Side-chain requirements of an antibody Fv designed against a PepSY domain-containing protein

The surface covered by the binder comprises a helix, the loop that follows it and a neighbouring strand of a PepSY domain-containing protein from Geodermatophilus pulveris. Acidic and basic side chains are interspersed here with a few hydrophobic ones. All structures described below are computational models, and the binding outcomes are predictions drawn from them rather than measurements.

Target sequence: MQVGRDHALRIAREDALTAYRDLDAYDVTCEMQGEGWKIDYTPKDQRARGGGPHYVISGDSGDIVSKRYEQ

Starting antibody Fv: VH: EVQLVESGGGLVQPGGSLRLSCAASGYTSRNHVMNWVRQAPGKGLEWVGMISGYNNKARYNQKFKDRFTISVDKSKNTLYLQMNSLRAEDTAVYYCARIDSRTPAGGFDYWGQGTLVTVSS VL: DIQMTQSPSSLSASVGDRVTITCRASKTVENYLAWYQQKPGKAPKLLIYSASSLQSGVPSRFSGSGSGTDFTLTISSLQPEDFATYYCQQYYNAERTFGQGTKVEIK

Backbone model:
Amino acid sequence: MQVGRDHALRIAREDALTAYRDLDAYDVTCEMQGEGWKIDYTPKDQRARGGGPHYVISGDSGDIVSKRYEQ
Amino acid sequence: EVQLVESGGGLVQPGGSLRLSCAASGYTSRNHVMNWVRQAPGKGLEWVGMISGYNNKARYNQKFKDRFTISVDKSKNTLYLQMNSLRAEDTAVYYCARIDSRTPAGGFDYWGQGTLVTVSS
Amino acid sequence: DIQMTQSPSSLSASVGDRVTITCRASKTVENYLAWYQQKPGKAPKLLIYSASSLQSGVPSRFSGSGSGTDFTLTISSLQPEDFATYYCQQYYNAERTFGQGTKVEIK
Repeated sequence: MQVGRDHALRIAREDALTAYRDLDAYDVTCEMQGEGWKIDYTPKDQRARGGGPHYVISGDSGDIVSKRYEQ
Repeated sequence: EVQLVESGGGLVQPGGSLRLSCAASGYTSRNHVMNWVRQAPGKGLEWVGMISGYNNKARYNQKFKDRFTISVDKSKNTLYLQMNSLRAEDTAVYYCARIDSRTPAGGFDYWGQGTLVTVSS
Repeated sequence: DIQMTQSPSSLSASVGDRVTITCRASKTVENYLAWYQQKPGKAPKLLIYSASSLQSGVPSRFSGSGSGTDFTLTISSLQPEDFATYYCQQYYNAERTFGQGTKVEIK
């Protein structure tokens, strides 16, 4: 059960929407790092305080290995 | 294989309360977002709310926020919908639904059979 | 809040016909749109996700198109088992709004 880039992005987005009404204020990046997909939501507005959600998603299982909200 | 089974529906008087359950069996990932969806007889589908099994944060259709509460018991793989101050217009079949984290599909690909709630004097 | 408007509300068609159902969002949902089929007494069944991706096990006569605010579900050659009610759903924001449904009846 291998989890590709777009699949990992969907898993992260579904979780983020429990904490964020929408994600319009952010850009998203997704890079394989080690055994997981590192997903970072970064504010489009560089003046924004804090940041968006950050995830590591297992490439094997799709589990959220770690996450951090910066609200 | 994942199965979702709703229970707890029945006849209740206006102003009453009822708690619905959705028992999940099979593999359940901590990254599941569980949903309640309802359908009044002869009417369309209406999203009630959702909860993350990972962080227990819930979001609601604003229409229901003050009367309905969604919770999850991770040890029993069970989703709950607590409904208070019930009204006739809450008469509906209530479904639980989720997205399978093991597939790339983005819509609700797992649904229970539904449980009927009838609010009538 | 994103409102989803389906049209038509109902239609009748013959076996073999091409059927088209539309869904319009009140603001962009990009491609975060799903289509469901529901038969009487049953839970909905996912047909299309991401606007145009066919769910596993769904016949290829079903297809979806569109992005942004305007979406279409097409059944290329209607079969007797396709009479049902069809719903679109956005999952762009947390509210997960459904369209009001389109009933397809076979003549």

Binder residues carry H: or L: for the heavy or light chain, and target residues have no prefix. Numbering is sequential along each chain. Each mutant is built on and compared with the template, the best design up to that point.

The mutant H:I99L underperforms the starting design in silico. H:Ile99 in CDR-H3 rests against Glu14 of the helix, and with leucine no reliable complex is obtained. Since the two residues are isomers, side-chain shape probably matters here.

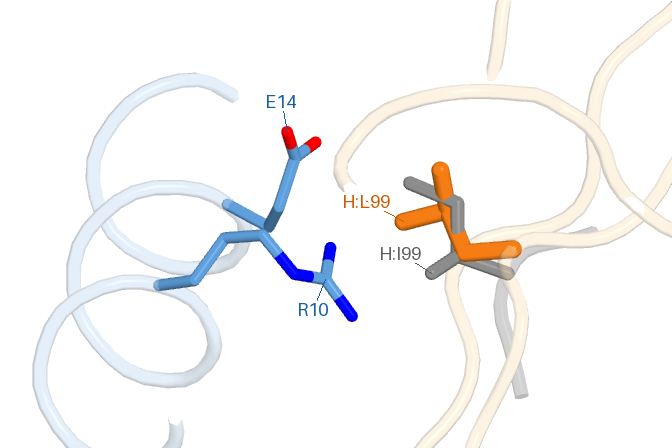
H:I99L beside Arg10 and Glu14, with the old side chain in gray, the new one in orange and target residues in blue. Throughout, dashed lines are the polar contacts of just the one model drawn; a bond that most other predictions lack is treated as absent in the text.

With H:S101I, predicted binding is essentially unchanged. This CDR-H3 residue hydrogen bonds to His7 through its backbone, which isoleucine also does. Added packing against Ile11 and a salt bridge elsewhere, from L:Lys27 to Asp24, bring no clear advantage, so serine stays.

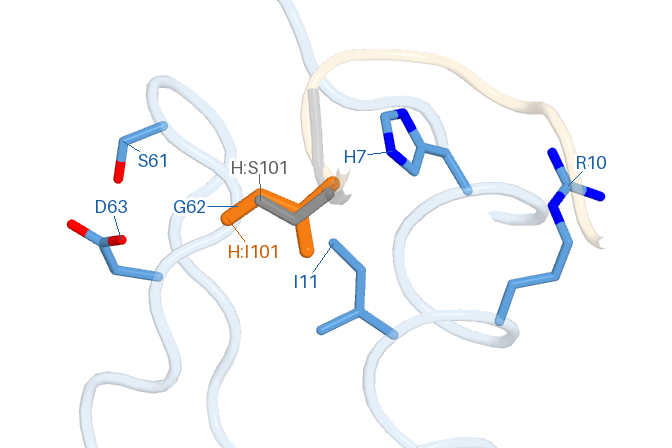
H:S101I with His7, Arg10, Ile11 and Asp63.

The pair L:Y32F/L:Y92L is predicted to weaken binding greatly. In the template, L:Tyr32 of CDR-L1 lies against Arg13, while L:Tyr92 of CDR-L3 hydrogen bonds to Asp24 and, through its backbone, to Arg13. The mutant cannot be placed with confidence, and the loss cannot be assigned to either mutation.

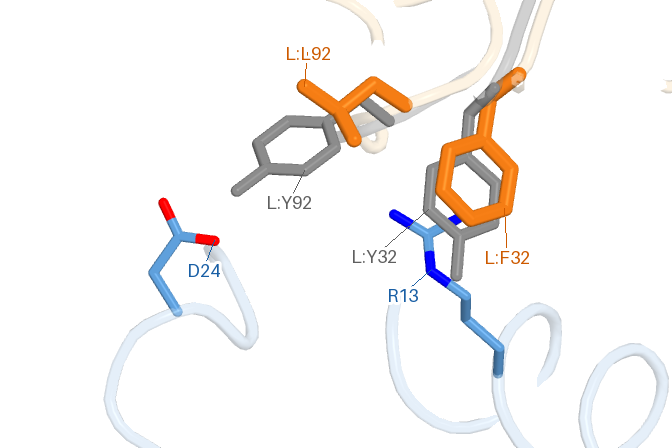
L:Y32F/L:Y92L near Arg13 and Asp24.

Predicted binding is sharply reduced by L:R96L. L:Arg96 in CDR-L3 only grazes Glu14 and Leu17, so direct contacts hardly explain why the mutant lacks a dependable model. The arginine may offset the charge of Glu14 or support the surrounding loops.

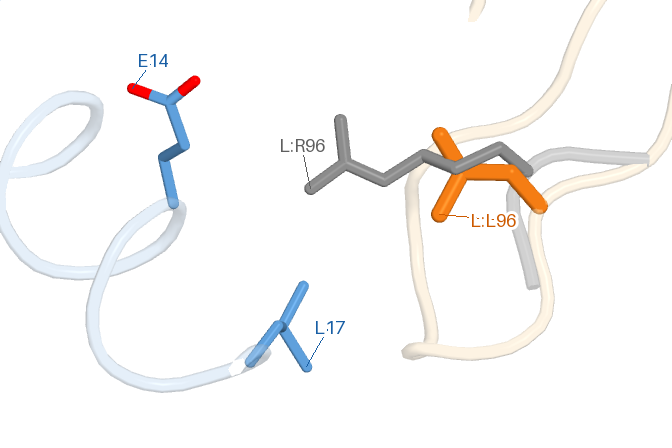
L:R96L beside Glu14 and Leu17.

The mutant H:K57T/H:G106D outperforms the template in silico and replaces it. In CDR-H2, a lysine that scarcely reaches the target gives way to a threonine packed against Thr18 and Ala19. In CDR-H3, the new aspartate settles against Arg10, whose charge it complements. Nearby, H:Val33 gains contact with Asp15, H:Tyr54 meets Ser66, and H:Asn55 hydrogen bonds to Lys67. The heavy chain appears to sit more snugly, though either mutation could be responsible.

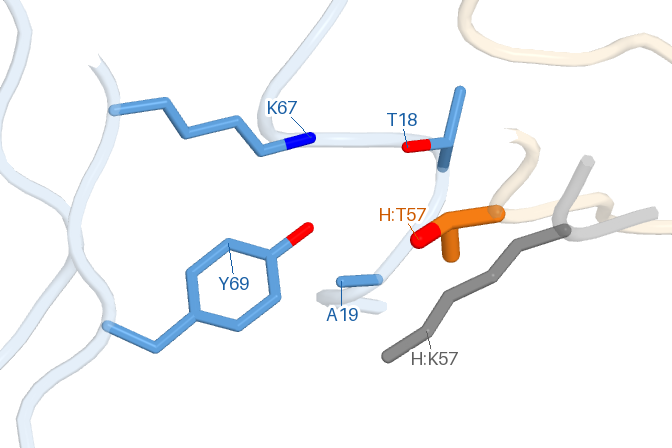
H:K57T with Thr18, Ala19, Lys67 and Tyr69.

H:V33H is predicted to be harmful. H:Val33 in CDR-H1 fits against Glu14, Asp15 and Thr18, whereas histidine merely brushes the two acids. H:Met50 also loses its packing with Leu17 and Thr18, and H:Ser52 its hydrogen bond to Asp15, suggesting that the larger ring pushes the helix away.

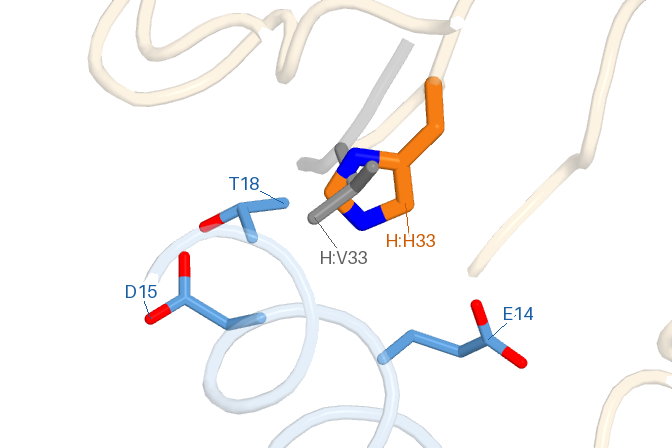
H:V33H facing Glu14, Asp15 and Thr18.

Predicted binding is improved by H:R59S, which is carried forward. In CDR-H2, serine gives up the arginine's hydrogen bonds to the backbone of Leu17 and Ala19 but stays against Thr18. H:Thr57 trades its Ala19 contact for a hydrogen bond to Thr18, and H:Arg102 reaches Met1. A small residue may suit the end of this helix because confining a long, charged side chain costs more than its hydrogen bonds return.

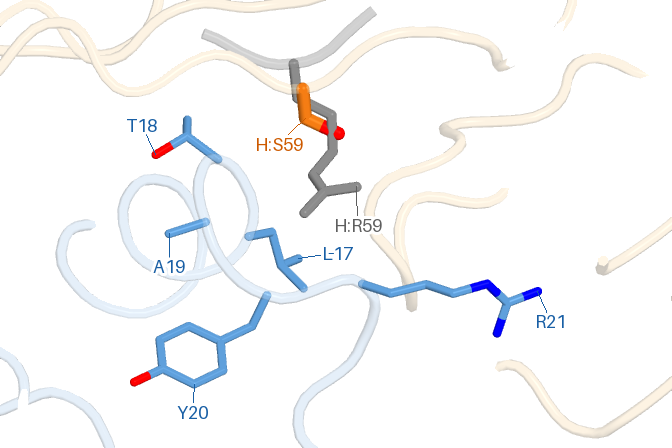
H:R59S along the target segment from Leu17 to Arg21.

The combination H:V33Y/L:E95R underperforms severely in silico and yields no trustworthy complex. Tyrosine puts a large ring where valine fits against the helix. In CDR-L3, arginine replaces the glutamate that forms a salt bridge with Arg21, setting like charges together. Crowding and repulsion are both plausible, but this mutant does not separate them.

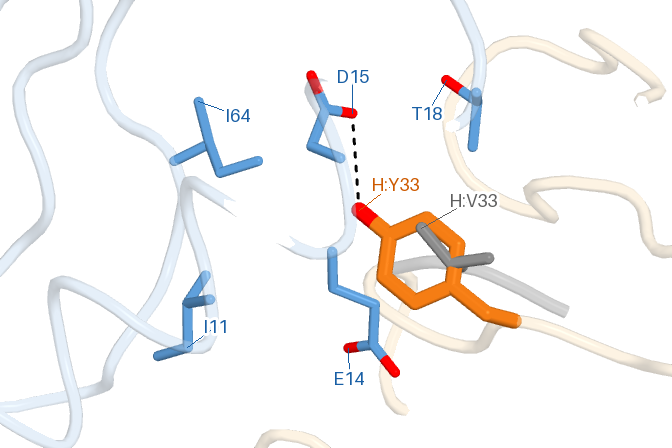
H:V33Y among Ile11, Glu14, Asp15, Thr18 and Ile64.

For H:R30N/H:S59R/L:Y32F, predicted binding is reduced. Neither residue at H:30 in CDR-H1 has a lasting target contact, and L:Phe32 keeps the packing against Arg13 but loses the tyrosine's hydrogen bond to it. The restored H:Arg59 bonds to the backbone from Leu17 to Ala19, while the bond from H:Thr57 to Thr18, the Met1 contact and a salt bridge from L:Asp1 to Arg21 disappear. Suspicion falls on the arginine, since it reverses a mutation that is favourable alone.

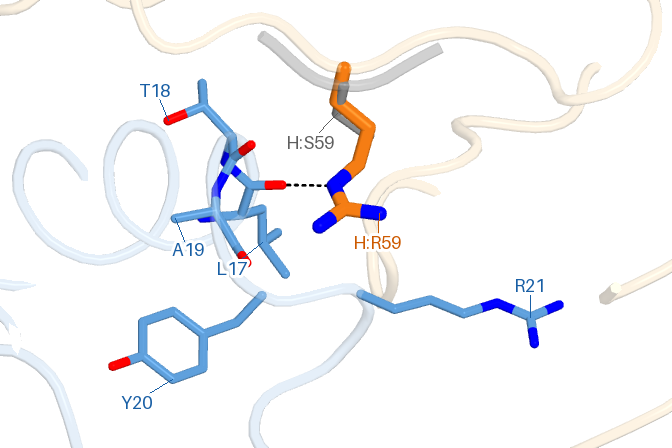
H:S59R beside Leu17, Thr18, Ala19 and Arg21.

H:N55Y/L:Y91M leaves predicted binding about the same and is not adopted. In CDR-H2, tyrosine stays against Lys67 as asparagine does, now hydrogen bonding to its backbone. In CDR-L3, methionine loses a backbone hydrogen bond to Arg13 and only skims Leu17. The Ser66 contact of H:Tyr54 and the bond from L:Tyr32 to Arg13 also go, so these losses are apparently minor or offset.

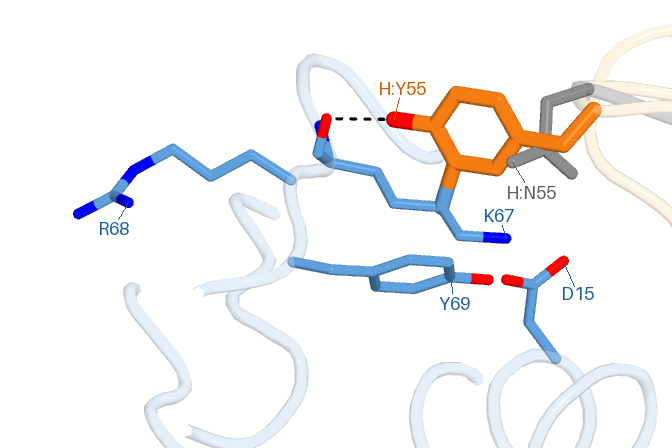
H:N55Y with Asp15, Lys67, Arg68 and Tyr69.

The mutations H:N31S/H:S101T are predicted to be harmless together, and the template stands. Serine in CDR-H1 drops the asparagine's hydrogen bond to the Ile64 backbone, while threonine keeps the backbone bond to His7 and adds packing with Ile11. H:Thr103 and H:Ala105 lose backbone bonds to Arg10 without evident net cost.

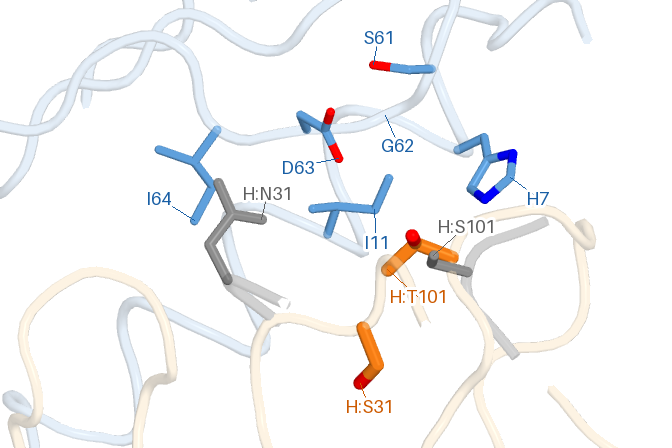
H:N31S/H:S101T near His7, Ile11, Asp63 and Ile64.

On its own, L:Y92L roughly matches the template in silico and is not retained. Leucine preserves the backbone hydrogen bond to Arg13 but abandons Asp24, and H:Pro104 loses a backbone bond to Arg10. The Asp24 contact therefore seems dispensable. The earlier result for L:Y32F/L:Y92L may reflect the paired change or its different template.

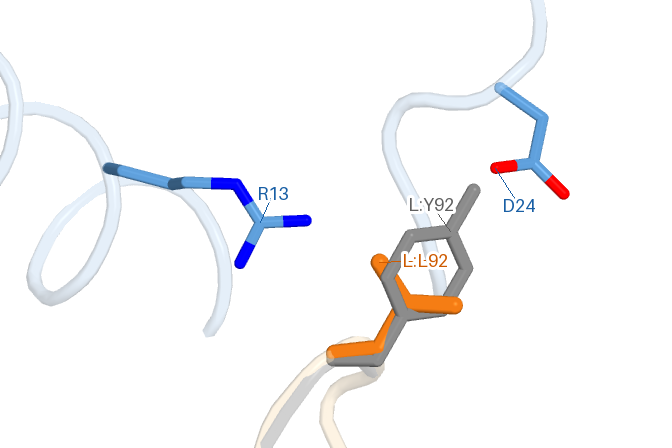
L:Y92L beside Arg13 and Asp24.

Predicted binding is little changed by H:N31S/H:A105P/H:D106G, so the template is kept. H:Ser31 here retains the hydrogen bond to the Ile64 backbone. Proline in CDR-H3 exchanges the alanine's backbone bond to Arg10 for packing against His7, Arg10 and Ile11, and glycine forfeits the aspartate's Arg10 contact. Other backbone bonds to Arg10 and Arg13 are lost, while L:Arg96 gains a salt bridge to Glu14. These shifts may roughly cancel.

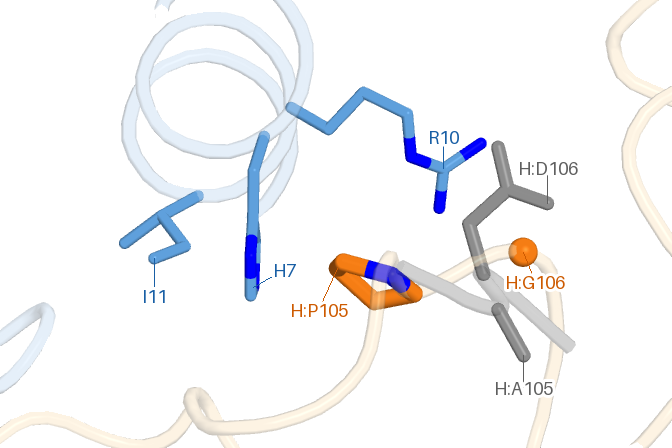
H:A105P/H:D106G with His7, Arg10 and Ile11.

The combination H:R30N/H:N55D/L:Y32F is predicted to strengthen binding and becomes the template. H:Asp55 turns the asparagine's hydrogen bond with Lys67 into a salt bridge at almost the same side-chain size. H:Asn30 makes only glancing contact with Asp63, L:Phe32 lies against Arg13 without a hydrogen bond, and H:Thr57 swaps its bond to Thr18 for packing with Ala19. The salt bridge is the likeliest source of the gain, since the other two mutations also occur in an underperforming mutant, but H:N55D is not tested alone.

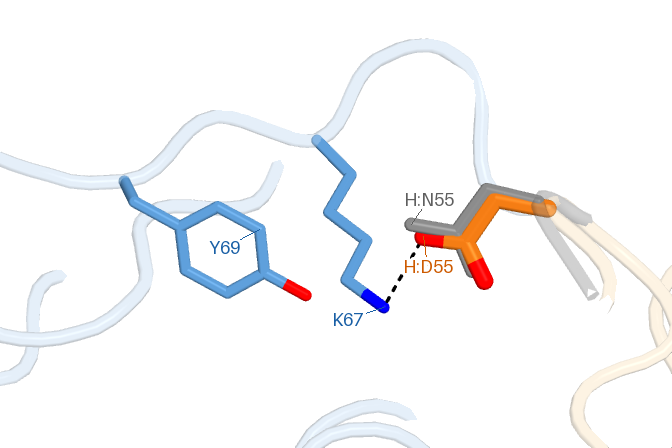
H:N55D next to Lys67 and Tyr69.

L:Y92R is predicted to be very harmful. It replaces the tyrosine that contacts Arg13 and Asp24, and no credible binding mode emerges. Because leucine is tolerated, loss of the ring seems an insufficient explanation. A positive charge close to Arg13 is the more probable cause, despite the nearby acids.

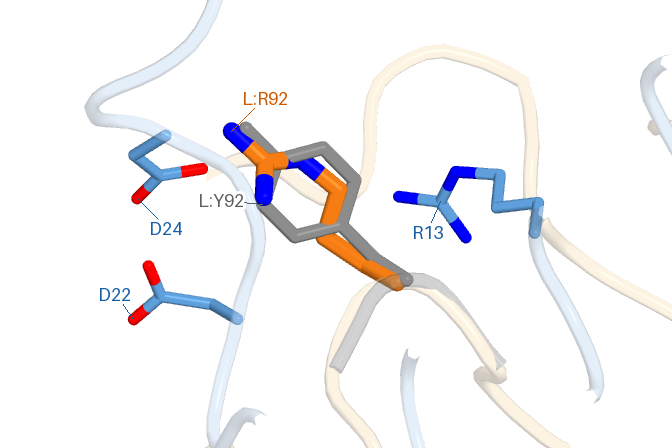
L:Y92R laid onto the template's pose, with Arg13, Asp22 and Asp24.

With H:V33Y/H:R102L/H:A105D, predicted binding is greatly reduced, and the placement of the binder becomes uncertain. In the template, H:Val33 meets the helix, H:Arg102 touches Met1, and the H:Ala105 backbone bonds to Arg10. Crowding at H:33 would agree with the other ring substitutions there, although the CDR-H3 mutations may contribute.

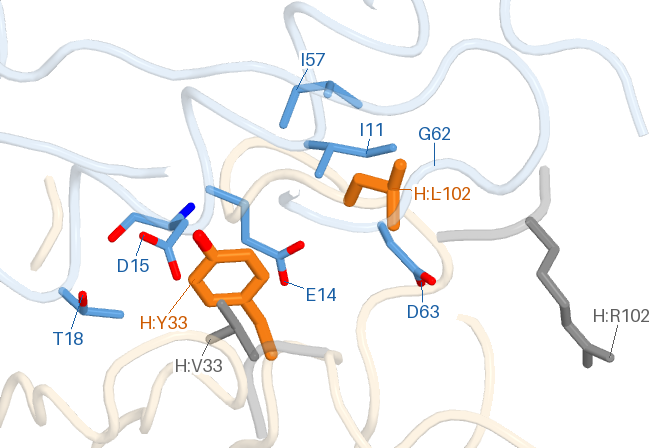
H:V33Y/H:R102L laid onto the template's pose, with Ile11, Glu14, Asp15, Thr18 and Asp63.

The best design overall carries H:R30N/H:N55D/H:K57T/H:R59S/H:G106D/L:Y32F. It far outperforms the starting design in silico, and its interface is modelled with confidence.

Final design: VH: EVQLVESGGGLVQPGGSLRLSCAASGYTSNNHVMNWVRQAPGKGLEWVGMISGYDNTASYNQKFKDRFTISVDKSKNTLYLQMNSLRAEDTAVYYCARIDSRTPADGFDYWGQGTLVTVSS VL: DIQMTQSPSSLSASVGDRVTITCRASKTVENFLAWYQQKPGKAPKLLIYSASSLQSGVPSRFSGSGSGTDFTLTISSLQPEDFATYYCQQYYNAERTFGQGTKVEIK

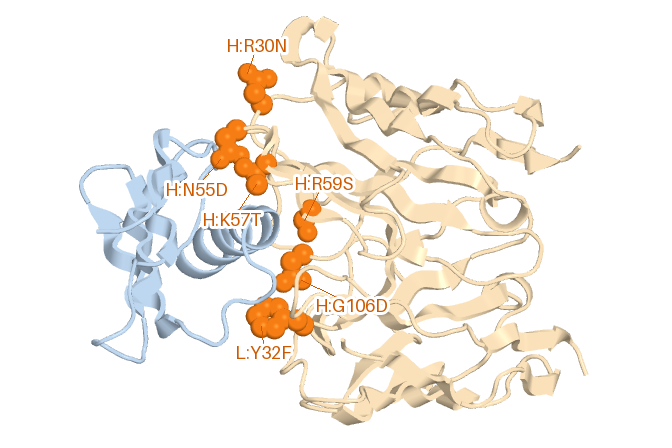
The whole final complex, with the target in pale blue, the binder in pale orange and side chains that differ from the start as orange spheres.

Against this target, the predictions favour compact side chains along the helix: valine at H:33 and isoleucine at H:99 beside Glu14, serine at H:59 and probably threonine at H:57 beside Thr18. They also appear to favour acids opposite basic target residues, with H:Asp55 at Lys67, L:Glu95 at Arg21 and, less certainly, H:Asp106 at Arg10, although none is tested in isolation. His7, Arg10 and Arg13 are held largely by the binder's backbone, which may explain the latitude at H:101 and the acceptance of leucine at L:92. The predictions argue for keeping L:Arg96 despite its sparse contacts, and for avoiding rings at H:33, leucine at H:99, the joint loss of L:Tyr32 and L:Tyr92, and arginine at H:59, L:92 or, probably, L:95.